This site asks a binder to cover a patch of aliphatic and aromatic side chains while also accommodating the charged, flexible residues around it. The target is a barstar (barnase inhibitor) domain-containing protein from a Bacteroidales bacterium, and the binder is a 94-residue helical miniprotein. All structures are computed, and each verdict rests on a predicted interface, not a measured affinity.

Target sequence: MIFEIRREILGCELQNYDKRKTRFVFIGPDLTDKHSLLKIISDELGFPDYFGFNWDALDECLRDLHWLTENYVVFVINEKNRILSKEPIGQKNVFFSCLNDASDFWDNINDALESRALLSDLVFDVYYVED

Starting binder: QNNFGSVRRFISFFSPEELDAMLNFLPNSIVKLEEELEEEEEKLEEEEEEEGGESRERRIERRRERIEDMEEQLAFKFLDYEMMQEAMAERRQQ

A model of the two together, with the target as the first chain:
Amino acid sequence: MIFEIRREILGCELQNYDKRKTRFVFIGPDLTDKHSLLKIISDELGFPDYFGFNWDALDECLRDLHWLTENYVVFVINEKNRILSKEPIGQKNVFFSCLNDASDFWDNINDALESRALLSDLVFDVYYVED
Amino acid sequence: QNNFGSVRRFISFFSPEELDAMLNFLPNSIVKLEEELEEEEEKLEEEEEEEGGESRERRIERRRERIEDMEEQLAFKFLDYEMMQEAMAERRQQ
């Protein structure tokens, strides 16, 4: 699911996650270029060695995640207008689309599983932190 | 493991003021989980004293699994609390 949240309540909200079963990915303004951003995501989520360091590869991996044992993936996007500052402005929008599309994909799977009385799959949450 | 490295990255994201606020709330979260665990343990004792068949046995097994998961979650909350306290102490030495 996708959230917009004030910085002052973020910590309390994230405390509601079971940290044993959750992968947090913190993205902030220190990630100025595409490769460094994709590297951090790949490292935090344990992407396979064949990861191609491009947006299409990111989209594919975020819809897979079968290698994770955790139940939750939680992206925290701090100061979203200041990330990827060395890239063309459209690259931020492509990145956010990848995250939003992944969140929607997993939400749709979980809704389908619930309506069939099956166990839910991975939960993919994105927090956009308001300035 | 997610574990110490990931928890340190979580802690480094937040300011000392934000960490202090989380440290103030975390004991309440621990107490709440301890109360819920006690309730589950009481229900388990009641179920173990009942007569029943396969339905009772399945309820008991599920409750034991839930209790075990809650115990692990509780242990991790204490670890999380200790790691945040250590991080705050390190920042005060600088």

Each mutant is made from the incumbent, the best design so far, and is compared with it. Edited residues always belong to the binder.

The first mutant is Phe14→Met + Glu18→Gln + Asp80→Asn. Phe14 rests on target Leu10 and Gly11, while Glu18 and Asp80 form salt bridges with target Arg7 and Lys19, respectively. The predicted effect is strongly negative, and no reliable binding mode emerges. Removing two charge pairs and a ring together may be too costly.

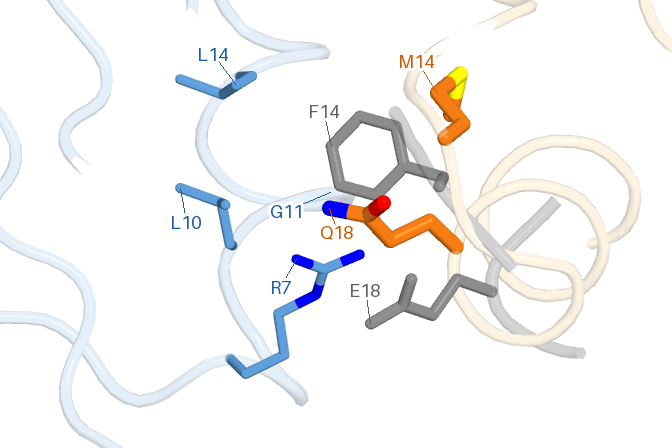
Phe14→Met and Glu18→Gln are overlaid on the incumbent's pose, with old side chains gray, new ones orange, and target Arg7, Leu10, Gly11 and Leu14 blue. Each close-up shows one of several predicted models, with close polar atoms joined by dashes; a bond that most other predictions lack is treated as absent in the text.

In Arg9→Lys + Phe10→Glu, the arginine pairs with target Glu44 and the phenylalanine lies against target Leu14, Lys19 and Phe24. The modelled interface deteriorates, and the binder's placement becomes uncertain. Lysine keeps the positive charge, so the likelier culprit is a carboxylate in largely nonpolar surroundings.

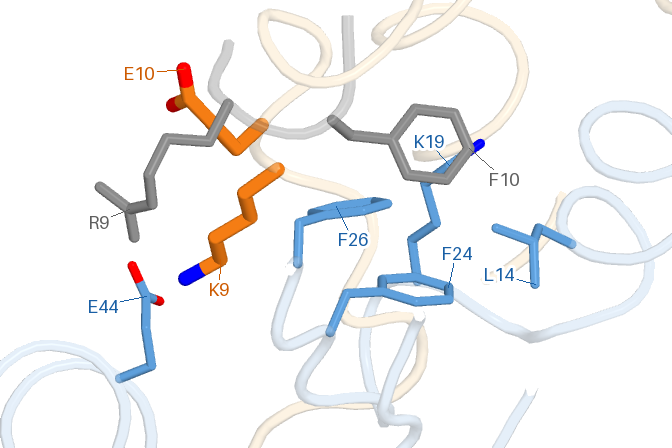
Arg9→Lys and Phe10→Glu are overlaid on the incumbent's pose near target Leu14, Lys19, Phe24, Phe26 and Glu44.

Phe10→Ile + Phe14→Trp replaces two rings that between them cover target Leu10, Gly11, Leu14, Lys19 and Phe24. The predicted effect is large and negative, leaving no trustworthy pose. Both new residues are hydrophobic, which suggests a problem of shape: isoleucine branches near the backbone, and tryptophan needs more room.

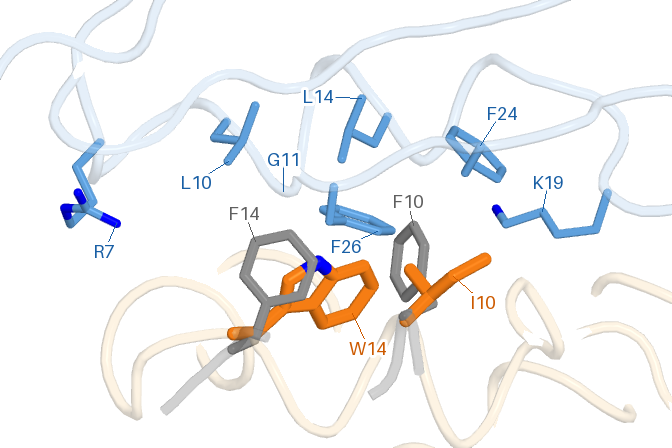
Phe10→Ile and Phe14→Trp are shown with target Leu10, Gly11, Leu14, Lys19 and Phe24.

Phe14→Met + Phe25→Val changes the rings over target Leu10 and Gly11 and beside target Cys12, respectively. The modelled interface deteriorates, and the complex cannot be placed with confidence. A flat ring may suit the surface that Gly11 leaves exposed, although valine's short reach could also contribute.

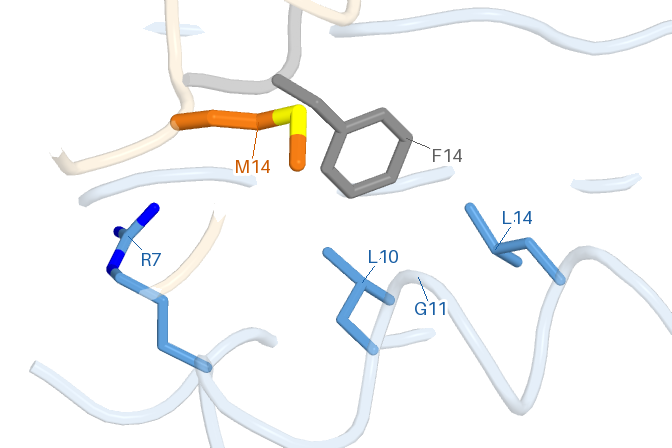
Phe14→Met is shown with target Arg7, Leu10, Gly11 and Leu14.

Gln73→Asn + Asp80→Glu alters the third helix, where Gln73 touches target Asp18 and Asp80 pairs with target Lys19. The predicted effect is positive, and this mutant becomes the incumbent. Asn73 now meets target Arg20, and Glu80 keeps the salt bridge. The longer acid may reach the lysine more comfortably, but neither edit is tested alone.

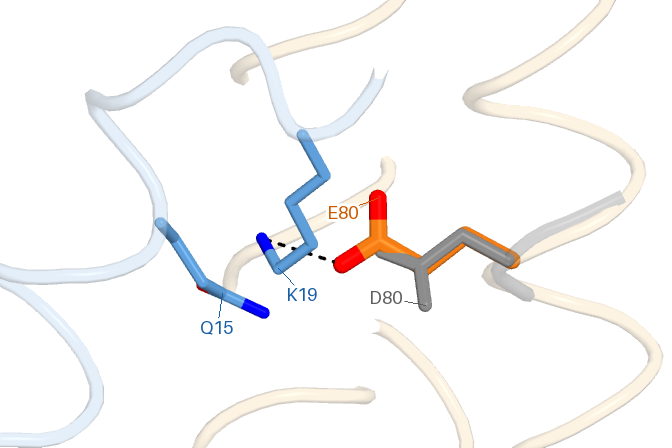
Asp80→Glu is shown with target Gln15 and Lys19.

Next is Phe25→Asn + Asp69→Leu. Phe25 has no steady partner in this incumbent, while Asp69 bridges target Arg20 and Lys21 and lies close to the like-charged target Asp18. The modelled interface deteriorates. Asn25 only grazes target Cys12, Leu69 has no lasting contact, and binder Glu72 and Asn73 both lose target Arg20. The aspartate's attraction to the basic pair probably outweighs the nearby repulsion.

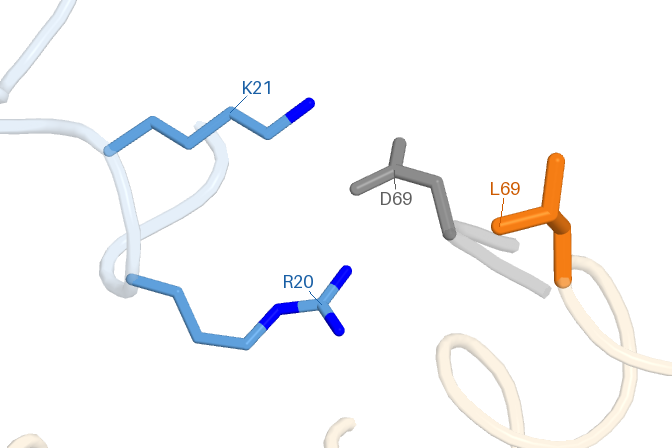
Asp69→Leu is shown with target Arg20 and Lys21.

Asn3→Pro + Ser29→Leu edits one residue that touches target Arg20 and another with no consistent contact. The modelled interface improves greatly, and both edits are carried forward. Pro3 stays against Arg20, and Leu29 reaches target Gln15. Binder Lys77 gains hydrogen bonds to the backbone of target Gln15 and Tyr17, while binder Asn73 shifts from Arg20 to target Asp18. Leucine plausibly adds buried surface, and proline may steady the start of the first helix.

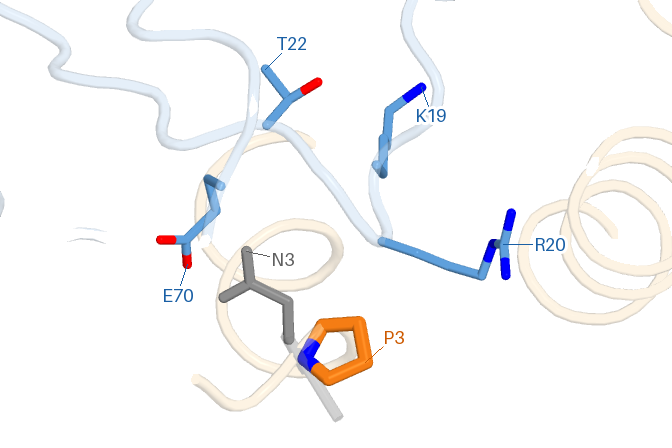
Asn3→Pro is shown with target Lys19, Arg20, Thr22 and Glu70.

Asp69→Val + Glu72→Leu replaces two acids that form salt bridges with target Arg20. Asp69 also pairs with target Lys21 and hydrogen-bonds to the Arg20 backbone. The predicted effect is strongly negative. Val69 makes no steady contact and Leu72 merely brushes Arg20, presumably because hydrocarbon offers little to this exposed basic loop.

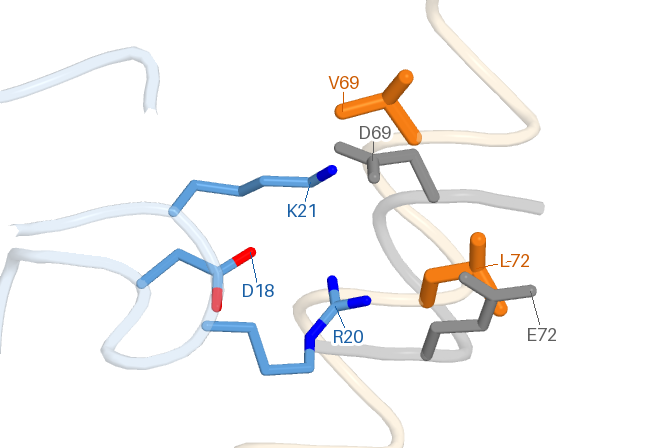
Asp69→Val and Glu72→Leu are shown with target Asp18, Arg20 and Lys21.

In Gln1→Lys + Phe13→Trp + Asn73→Tyr, Gln1 touches target Arg23 and Asn73 touches target Asp18. Phe13 nestles among target Arg7, Leu10, Phe26, Val76 and Asn78, with a backbone hydrogen bond to Arg7. The modelled interface deteriorates sharply, and no dependable pose remains. Tryptophan may overfill the pocket, though a lysine beside Arg23 or the bulkier tyrosine could also be responsible.

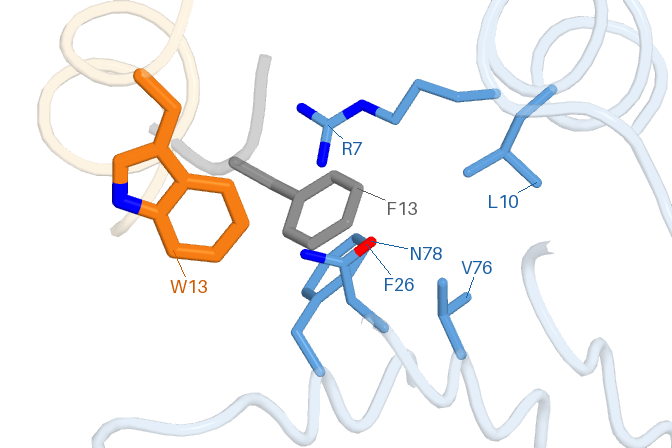
Phe13→Trp is overlaid on the incumbent's pose among target Arg7, Leu10, Phe26, Val76 and Asn78.

Met22→Tyr + Met84→Thr changes a methionine lying across target Gly11 and Gln15 and another that just reaches Gln15. The predicted effect is negative and large. Tyr22 keeps Gln15 but loses Gly11, Thr84 has no stable partner, and binder Phe10 loses target Phe24. The rigid ring may fit this surface less closely than a flexible chain.

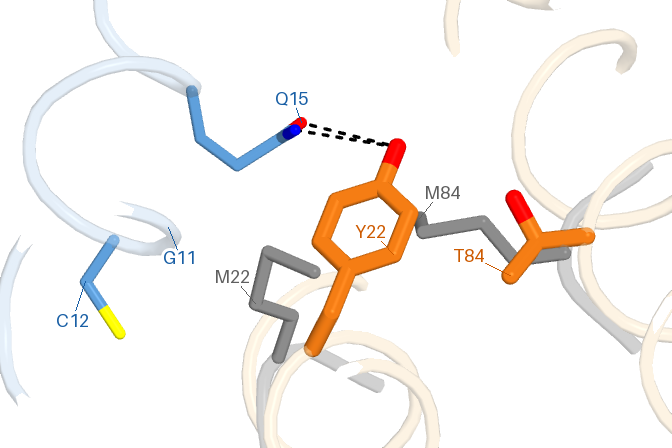
Met22→Tyr and Met84→Thr are shown with target Gly11, Cys12 and Gln15.

Phe14→Leu + Glu18→Arg + Glu72→Arg replaces the ring over target Leu10 and Gly11, along with the acids paired with target Arg7 and Arg20. The modelled interface deteriorates severely, with no credible docked arrangement. Each new arginine would face another arginine, so repulsion probably compounds the loss of the ring.

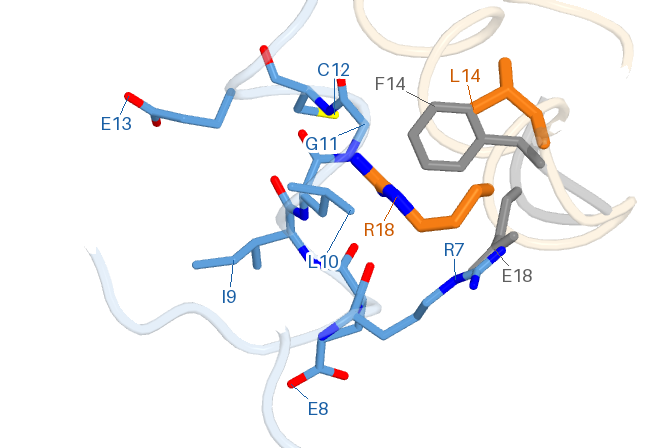
Phe14→Leu and Glu18→Arg are overlaid on the incumbent's pose near target Arg7, Leu10 and Gly11.

Phe10→Met is a single edit to the residue that contacts target Leu14, Lys19 and Phe24. The predicted effect is positive, making this the incumbent. Met10 retains Leu14 and Lys19 but gives up Phe24, and binder Phe14 now reaches target Leu14 too. An unbranched, flexible nonpolar chain may let its neighbour settle in, an accommodation that isoleucine or glutamate might not offer.

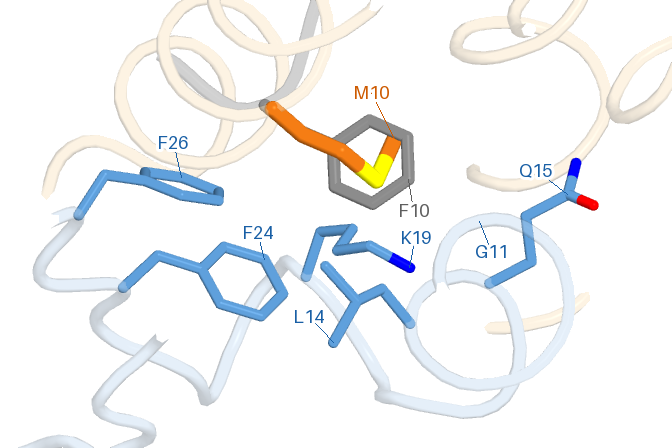
Phe10→Met is shown with target Leu14, Gln15, Lys19 and Phe24.

The next mutant is Phe14→Asp + Glu18→Pro + Leu26→Met. Phe14 covers target Leu10, Gly11 and Leu14, Glu18 pairs with target Arg7, and Leu26 skims target Gln15. The predicted effect is heavily negative, and the binder's position is unresolved. Placing a charge on the nonpolar patch while removing a salt bridge is the likely cause.

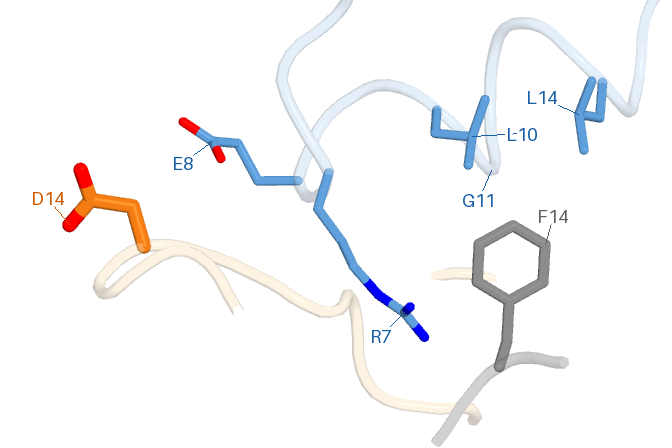
Phe14→Asp is overlaid on the incumbent's pose near target Arg7, Leu10, Gly11 and Leu14.

In Ser6→Met + Phe25→Tyr + Leu26→Ser, Ser6 touches target Phe24 and hydrogen-bonds to the backbone of target Thr22. Phe25 meets target Cys12, and Leu26 lightly contacts target Gln15. The modelled interface improves, and all three edits are kept. Met6 lies along target Arg23 and Phe24, while Tyr25 contacts Cys12 and Gln15 and hydrogen-bonds to target Asn16. Ser26 remains peripheral. Binder Met84 settles against Gln15, and binder Arg9 loses its packing with target Glu44 but keeps the salt bridge. Broader coverage and the new hydroxyl may both help.

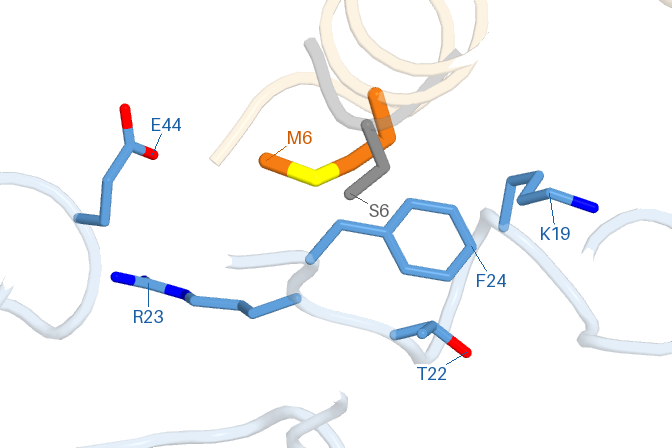
Ser6→Met is shown with target Thr22, Arg23 and Phe24.

Met10→Leu + Asp69→Ser + Lys77→Gln edits three separate contact points. Met10 touches target Leu14, Gln15 and Lys19, Asp69 holds target Arg20 and Lys21, and Lys77 bonds to the backbone of target Gln15 and Tyr17. The predicted effect is strongly negative. The binder adopts a different pose, with Leu10 against the target's own Leu10, Gln77 against target Cys12 and Ser69 unengaged. Losing both polar anchors may allow the shift, so leucine cannot be judged separately.

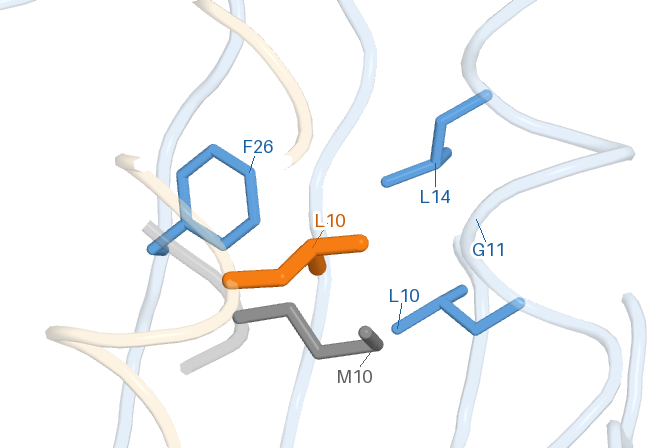
Met10→Leu is shown near target Leu10, Gly11, Leu14 and Phe26, with the old binder overlaid on the new pose.

Glu18→Pro alone replaces the acid that lies against target Arg7 and forms a salt bridge with it. The modelled interface deteriorates. Pro18 has no steady contact, and the lost charge pair probably explains the result, although proline could also disturb the second helix.

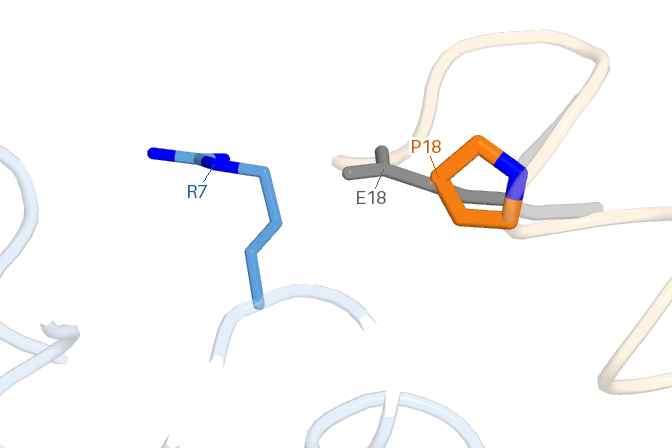
Glu18→Pro is shown with target Arg7.

The best design overall carries Asn3→Pro + Ser6→Met + Phe10→Met + Phe25→Tyr + Leu26→Ser + Ser29→Leu + Gln73→Asn + Asp80→Glu. Its interface is predicted with confidence and is far better than the starting one.

Final binder: QNPFGMVRRMISFFSPEELDAMLNYSPNLIVKLEEELEEEEEKLEEEEEEEGGESRERRIERRRERIEDMEENLAFKFLEYEMMQEAMAERRQQ

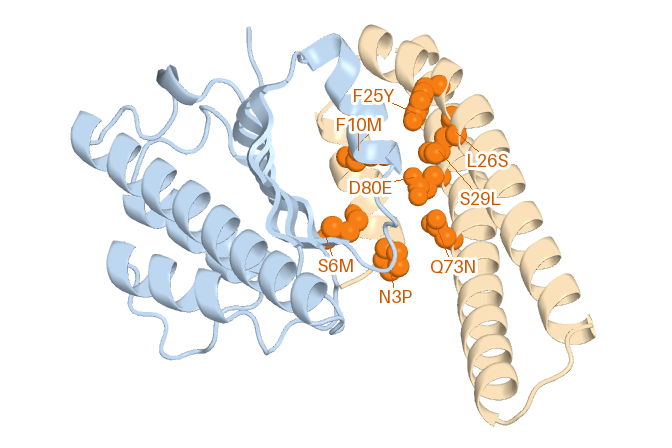
The final complex shows the target in pale blue, the binder in pale orange and the side chains changed from the start as orange spheres.

The predictions favor a closely fitted nonpolar centre. Binder Phe13 fills the pocket formed by target Leu10, Phe26 and Val76, binder Phe14 covers target Leu10, Gly11 and Leu14, and flexible methionines suit binder positions 6, 10 and 22. Around target Gln15 and Asn16, the favored design offers Tyr25 and Leu29, with binder Lys77 bonding to the nearby backbone.

At the rim, the predictions favor complementary charges: binder Glu18 for target Arg7, binder Asp69 and Glu72 for the target's Arg20 and Lys21 loop, binder Glu80 for target Lys19, and binder Arg9 for target Glu44. They disfavor neutralizing or reversing those acids, putting charge in the centre, and replacing Phe13 or Phe14, even with a larger ring. Only Phe10→Met and Glu18→Pro are tested alone, so the other preferences are inferred from combined edits and modelled contacts.